User: The target is a Uma2 family endonuclease from Cryptosporangium phraense.

Target sequence: MSSPARERGVSVSEWMAATAGDLEWVEVSDGKFVVKRLGGNPHHIVACELRNEFLRQWPESVAAAPGHWALRAFGEDHVSIARIPDVLVNGPAVRSTSIFAGTPDAVVEVWSPTNTLAEMNVKRREYRDAGAAVFLEAFLTDTFDVHLQWYVLDQGQWVLQAAAEGARELRVEGPRPFTVVPNSLLR

Starting minibinder: MSSEEKLRKILEELDEIDEKLSDFFYIVVFYAKGKGIEGSSDIFQAIFQMKNAVKEMMKKIKELLE

Predicted structure:
């Protein structure tokens, strides 16, 4: 049974109540609830290690794994797009509120083979339109290899600045220096 | 269709191509590289180069519309 779209999105209270449950988290896209399935331990390890790398290399940053982010709000009490990215990086607002409503410095998604192309494309567009400065996609394969793609927002478009896999170092200069060896994220 | 309208249509098509290239990354990473298929790293690098070329084309077309 599909959830009906609400004209003004859903209330923040409804979203928090829906996502407080079981093994599944709930996101909001185009005013509709969408289930976000939790990954296994390797997925969580990659997310946590990426959070740690952001904190180490971008030392004034605050990072959550995962984070709650209201990308598009309607009024003060409703959201039409709300996501729970695997890592959310930005300043003090993440520490001081249950839900971040600003523009993050970086958003990370850790993808597995069970994620669909449609789901991935919707999130890429949503994060672009919300103005995230960096979108880091991590791909965790069935053989526990990690592949990384670093996108920077430039004039309303995702620009792929670097990609790396396995033991090869990912190194970028923009918007801030960052370096990581993908397979080191799964020690 | 005016020249401006044709250029804006090309930008829409390039954006769709970029999405398809992202789909190809997904397929190459999870299907080819994850299965150890020979040549998959070359395909991955080719897709990376193609996405950069699409971005440069879009940038130049936007300059023409200015």
């Amino acid at each position: 049974m599909s959830s009906p779209a609400r004209e003004r999105g859903v209330s923040v209270s409804e979203w928090m109540a829906a996502t407080a449950g079981d093994l599944e988290w709930v996101e909001v896209s185009d005013g509709k609830f969408v289930v976000k399935r939790l990954g296994g331990n390797p997925h969580h390890i990659v997310a946590c290690e990426l959070r740690n790398e952001f904190l180490r290399q971008w030392p004034e940053s605050v990072a959550a794994a995962p984070g709650h982010w209201a990308l598009r709000a309607f009024g003060e009490d409703h959201v039409s797009i709300a996501r729970i990215p695997d890592v959310l990086v930005n300043g003090p607002a993440v520490r001081s509120t249950s839900i971040f409503a600003g523009t993050p410095d970086a958003v990370v998604e850790v993808w597995s083979p069970t994620n669909t192309l449609a789901e991935m494309n919707v999130k890429r567009r949503e994060y672009r339109d919300a103005g995230a400065a960096v979108f880091l996609e991590a791909f965790l394969t069935d053989t526990f290899d990690v592949h990384l793609q670093w996108y920077v927002l430039d004039q309303g478009q995702w620009v792929l600045q670097a990609a790396a896999e396995g033991a090869r170092e990912l190194r970028v200069e923009g918007p801030r220096p960052f370096t990581v060896v993908p397979n080191s994220l799964l020690r | 269709m005016s020249s401006e309208e044709k250029l804006r249509k090309i930008l829409e098509e390039l954006d769709e191509i970029d999405e398809k290239l992202s789909d190809f990354f997904y397929i190459v990473v999870f299907y080819a590289k994850g299965k150890g298929i020979e040549g998959s790293s070359d395909i991955f690098q080719a897709i990376f180069q193609m996405k950069n070329a699409v971005k440069e084309m879009m940038k130049k077309i936007k300059e023409l519309l200015e």

All structures and binding outcomes here are computed predictions, not measurements.

How does the first round, E19V+F44S+M58L on the binder, fare?

Advisor: It is disfavored by the calculation, so the starting design remains the template. Originally, Glu19 in binder helix 1 forms a salt bridge with target Arg125, while Phe44 and Met58 in helix 2 rest against target Ala163 and Gln157. The variant cannot be placed reliably, leaving the cause open.

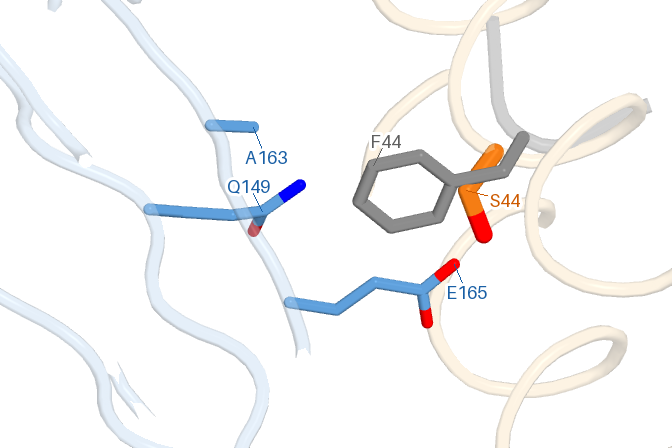
F44S near target Gln149, Ala163 and Glu165, with the old side chain gray, the new one orange and target residues blue. Here and below, any dashes link polar atoms that lie close in one sampled model; the text goes by what most predictions agree on, which may be fewer bonds.

User: What about K33E+F48M+M58Q?

Advisor: The calculation is indifferent, and the template stays. Reversing the charge at binder position 33 removes a salt bridge to target Glu165, and Met48 only grazes the target's Leu160 strand, where phenylalanine lay. Binder Phe44 gains contact with target His147, perhaps compensating.

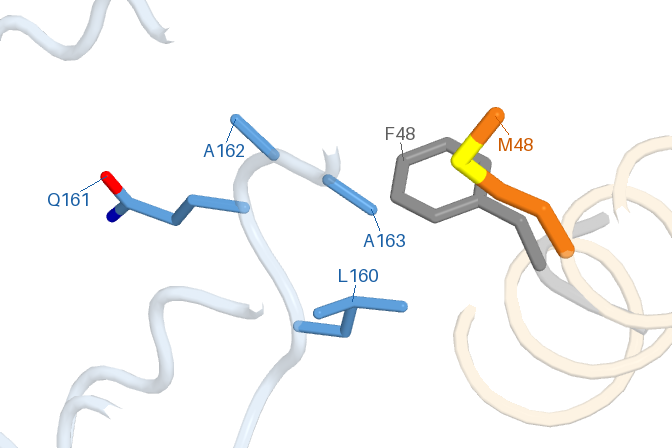
F48M beside target Leu160 through Ala163.

User: And F30Y+K33M+F48L?

Advisor: The calculation disfavors it. Binder Phe30 normally nestles among target Trp111, Pro113, Phe139 and their neighbors, where an added hydroxyl may fit poorly. With three substitutions and no dependable model, that is conjecture.

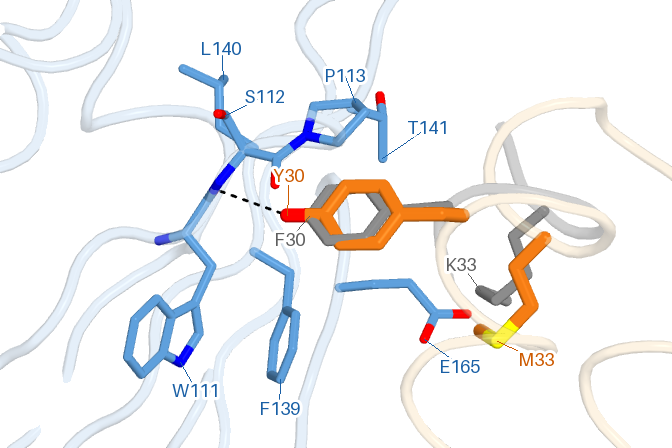
F30Y+K33M with target Trp111, Pro113, Phe139 and Glu165.

User: How does E19Q+F25Y+F48R do?

Advisor: This too is disfavored, with no trustworthy placement. The template's Phe25 and Phe48 both cover target Leu160. Adding polarity there while neutralizing the partner of target Arg125 could cost both nonpolar packing and charge pairing.

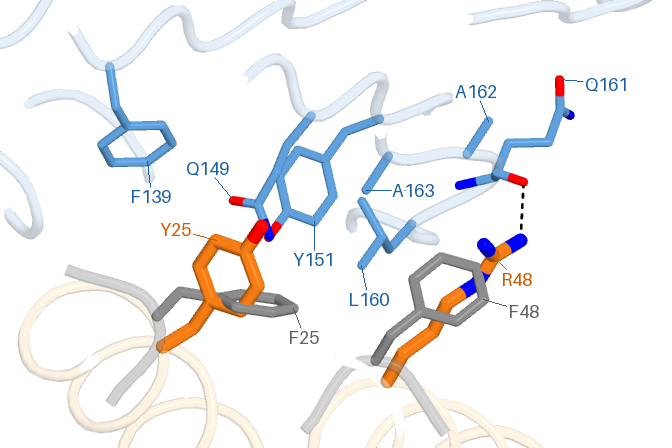
F25Y+F48R near target Gln149, Tyr151 and Leu160.

User: What happens with D23P+F30V?

Advisor: The pair is disfavored, and its docking is uncertain. Binder Asp23 hydrogen-bonds to target Asn121; proline cannot do likewise and tends to break helices. Valine may also be too small for the hollow by target Trp111.

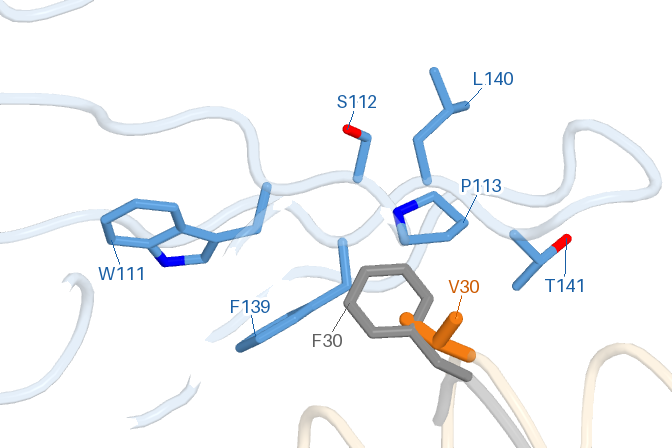
F30V among target Trp111, Pro113 and Phe139.

User: And F25H+Y26Q+F48L?

Advisor: It is disfavored by the calculation. Binder Tyr26 lies across target Leu117 and Met120, and Phe25 and Phe48 meet target Leu160. Smaller or more polar replacements plausibly erode this packing, though no reliable complex emerges to show it.

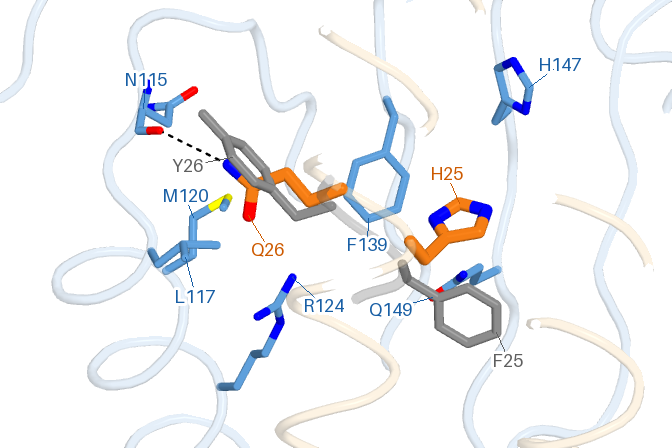
F25H+Y26Q near target Leu117, Met120 and Gln149.

User: What does E12D+D23N+K55A give?

Advisor: It is strongly favored and becomes the template. Binder Asn23 keeps aspartate's contacts with target Leu117 and Asn121, Ala55 brushes target Val159 instead of Gln157, and position 12 still lacks a steady partner. Binder Ser22 now meets target Arg124. Removing charge beside a leucine may ease burial, but these modest changes do not explain so large a gain, and no substitution is isolated.

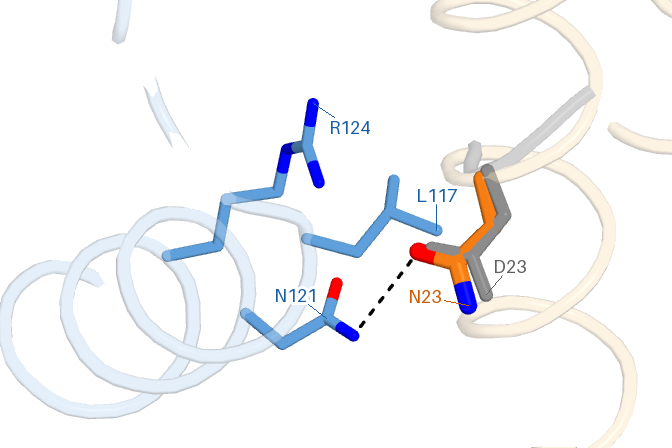
D23N beside target Leu117, Asn121 and Arg124.

User: How about E19S+S22W+F44Y?

Advisor: The calculation disfavors it. Binder Trp22 reaches beyond target Arg124 to Phe135, Glu137, Tyr151 and Trp158, and binder Tyr44 adds hydrogen bonds to target His147 and Gln149. However, the salt bridge to target Arg125 becomes a hydrogen bond from serine. That loss or crowding by tryptophan may outweigh the additions.

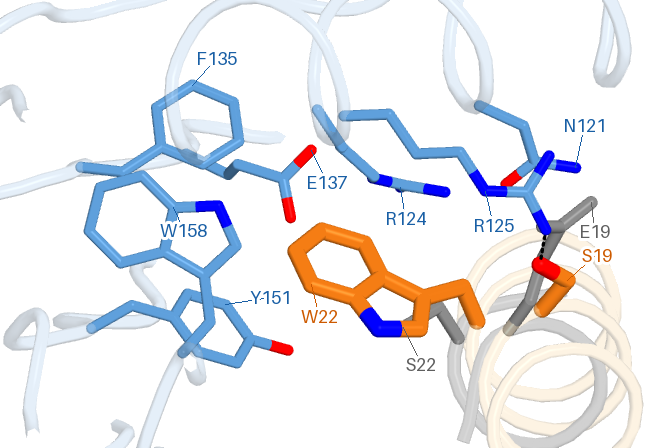
E19S+S22W with target Arg124, Arg125, Tyr151 and Trp158.

User: And Y31H+N52F?

Advisor: This pair is favored and carried forward. In helix 2, Asn52 hardly reaches target Leu160, whereas Phe52 lies along target Leu160, Gln161 and Ala162. The binder shifts, moving its Phe25 onto target Phe139 and His147. Binder position 31 skims target Pro113 either way, so the new ring covering the strand seems the likelier cause.

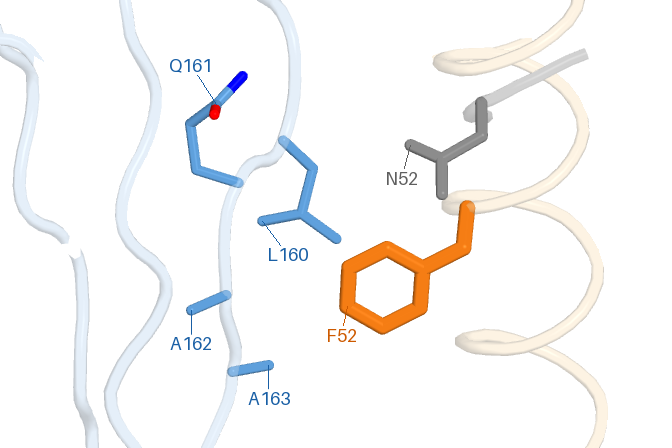
N52F against target Leu160 through Ala163.

User: What comes of E19H+V29I+A55H?

Advisor: It is disfavored. Binder Ile29 sits more fully on target Phe139 and Thr141, and binder His55 hydrogen-bonds to the backbone of target Leu160. Yet binder positions 19 and 15 lose their salt bridges to target Arg125 and Arg128, which may matter more.

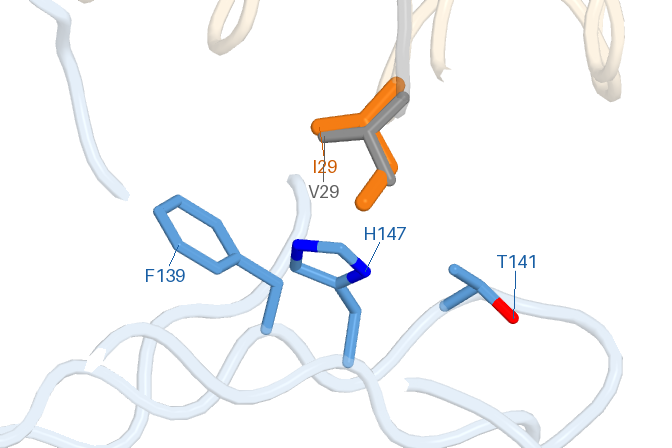
V29I near target Phe139, Thr141 and His147.

User: And F52N+A55K?

Advisor: The calculation strongly disfavors these reversions. Binder Asn52 loses hold of the target strand, although Lys55 reaches target Val159, and binder Phe25 slides back to target Gln149 and Leu160. This supports a role for the ring at 52, though the restored lysine may also contribute.

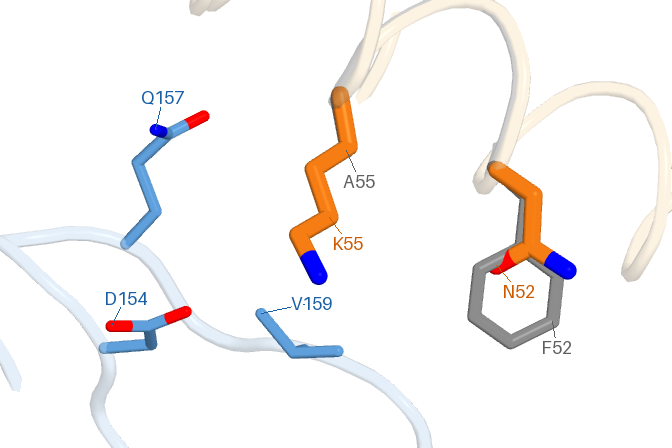
F52N+A55K near target Asp154, Gln157 and Val159, with the old binder overlaid on the new pose.

User: How does N23V+V29L+F30M fare?

Advisor: It is heavily disfavored. Binder Val23 cannot keep the hydrogen bond to target Asn121, and Met30 leaves the aromatic hollow for target Thr116 and Met120. Binder Leu29 reaches target Trp111 and Phe139, apparently without making up the difference.

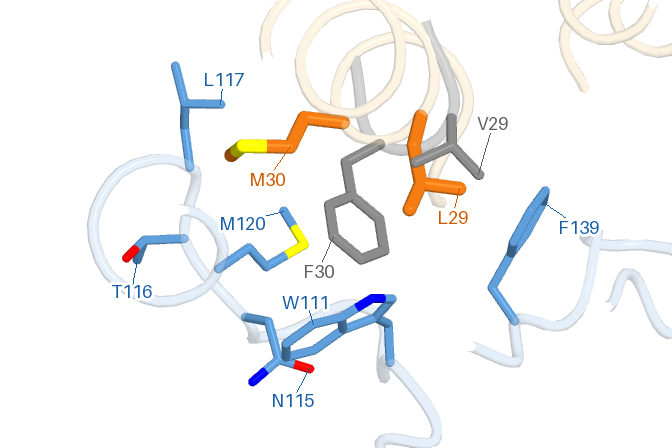
V29L+F30M near target Trp111, Met120 and Phe139, with the old binder overlaid on the new pose.

User: What about L11F+D12Y+D15H?

Advisor: This round is disfavored by the calculation. All three new rings, early in helix 1, gather on target Gln157, but replacing binder Asp15 removes its salt bridge to target Arg128. Helix 2 also loses contacts with target Leu160 and Tyr151. The new packing seems a poor exchange.

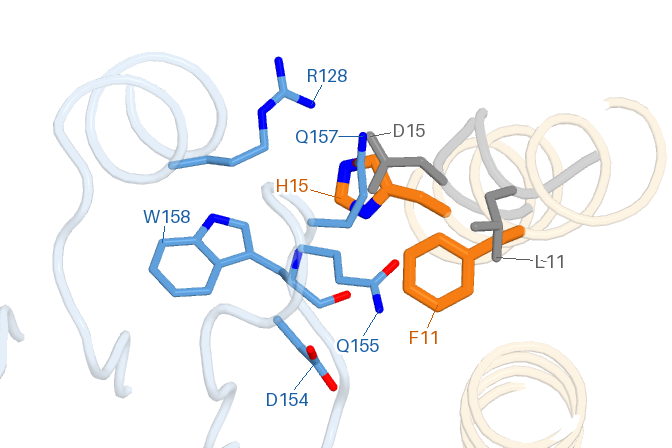
L11F+D15H with target Arg128, Gln155, Gln157 and Trp158.

User: And E19A+S22Y+K62Q?

Advisor: It comes out about even, leaving the template unchanged. Binder Tyr22 trades serine's hydrogen bond to target Tyr151 for one to Glu137, and spreads over target Leu117, Met120, Arg124 and Phe139. Meanwhile, salt bridges to target Arg125, Arg128 and Asp154 disappear. Gains and losses may cancel.

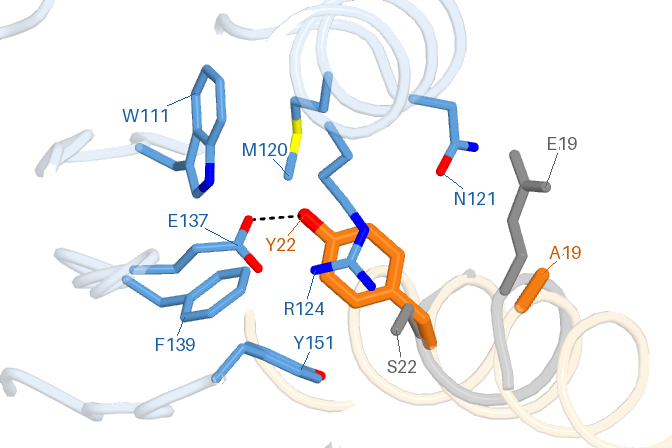
E19A+S22Y among target Met120, Arg124, Glu137 and Phe139.

User: What does L11K+E19I+F25Y do?

Advisor: The calculation disfavors it by a wide margin. Binder Tyr25 adds a hydrogen bond to target His147, but Ile19 gives up the salt bridge to target Arg125, and binder position 11 loses its backbone hydrogen bond to target Gln157. Since the previous round tolerates similar losses, burying the hydroxyl is a suspect, though unproven.

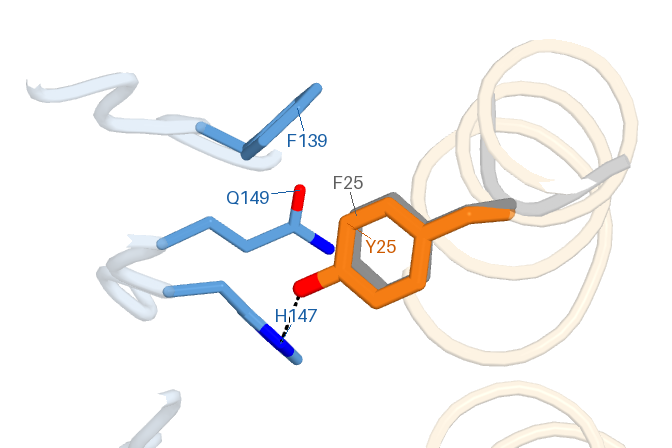
F25Y beside target Phe139, His147 and Gln149.

User: How about Y26F+V29F+F48M?

Advisor: It is favored by the calculation and becomes the template. Where valine made only glancing contact, binder Phe29 covers target Phe139, Thr141 and His147, plausibly filling spare room. Binder Phe26 loses a hydrogen bond to the backbone of target Asn115 but stays on Leu117 and Met120. Binder Met48 leaves target Leu160 and Ala163 for His147, keeping Gln149. Binder Asp15 also gains a salt bridge to target Arg124, so credit cannot be divided.

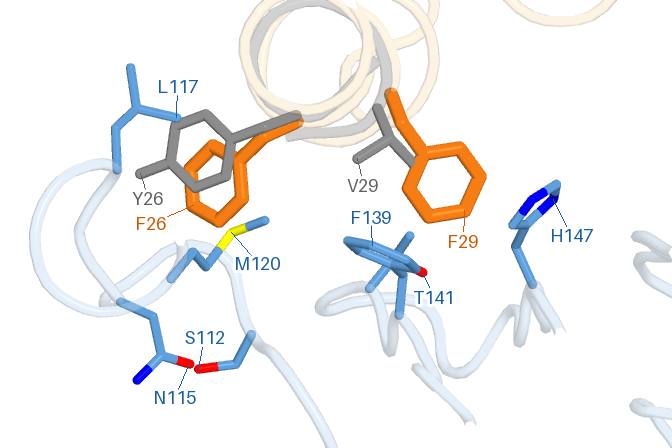
Y26F+V29F with target Leu117, Met120, Phe139 and His147.

User: And F26L+F29L+K51L?

Advisor: That combination is strongly disfavored, with no credible bound arrangement. The leucines replace rings lying on target Met120 and Phe139, along with binder Lys51, which hydrogen-bonds to target Tyr151 despite the nearby positive charge of target Arg124. Lost aromatic surface may outweigh any relief from repulsion.

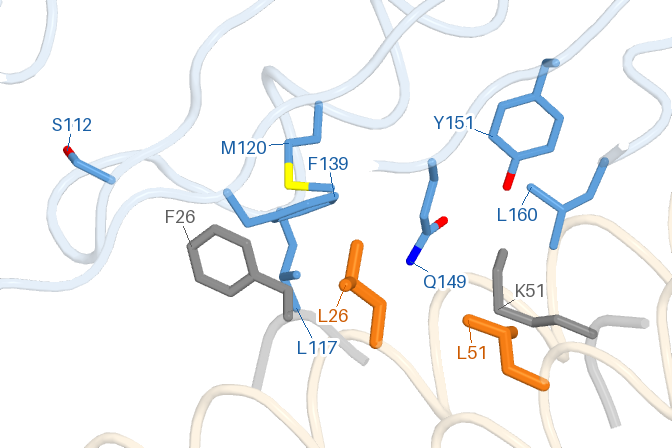
F26L+K51L near target Leu117, Met120, Tyr151 and Leu160, with the variant overlaid on the template's pose.

User: Which design is best overall, and what does this target want?

Advisor: The best carries E12D+D23N+Y26F+V29F+Y31H+F48M+N52F+K55A and is strongly favored over the start, with a confidently predicted interface.

Its sequence: MSSEEKLRKILDELDEIDEKLSNFFFIVFFHAKGKGIEGSSDIFQAIMQMKFAVAEMMKKIKELLE

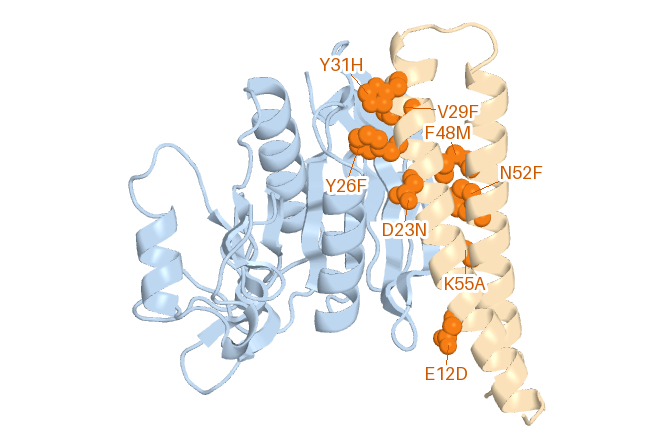
The final complex, with the target pale blue, the binder pale orange and substituted side chains as orange spheres.

The predictions favor an aromatic face on binder helix 1: Phe25 and Phe29 over target Phe139 and His147, Phe26 on target Leu117 and Met120, and Phe30 beside target Trp111 and Pro113. On helix 2, they favor Phe52 and a small Ala55 against the target's Leu160 strand, with methionine accepted at 48.

Around this core, the preferred design pairs its Asp15, Asp18 and Glu19 with the target's Arg124, Arg125 and Arg128 cluster, its neutral Asn23 with target Asn121, and its Lys62 with target Asp154.

Because substitutions come in groups, the cautions are inferences: avoid shrinking the rings at binder positions 26, 29, 30 and 52, adding hydroxyls at 25 or 30, or placing proline or valine at 23. Extra bulk gained at the expense of the arginine salt bridges is predicted to break even at best.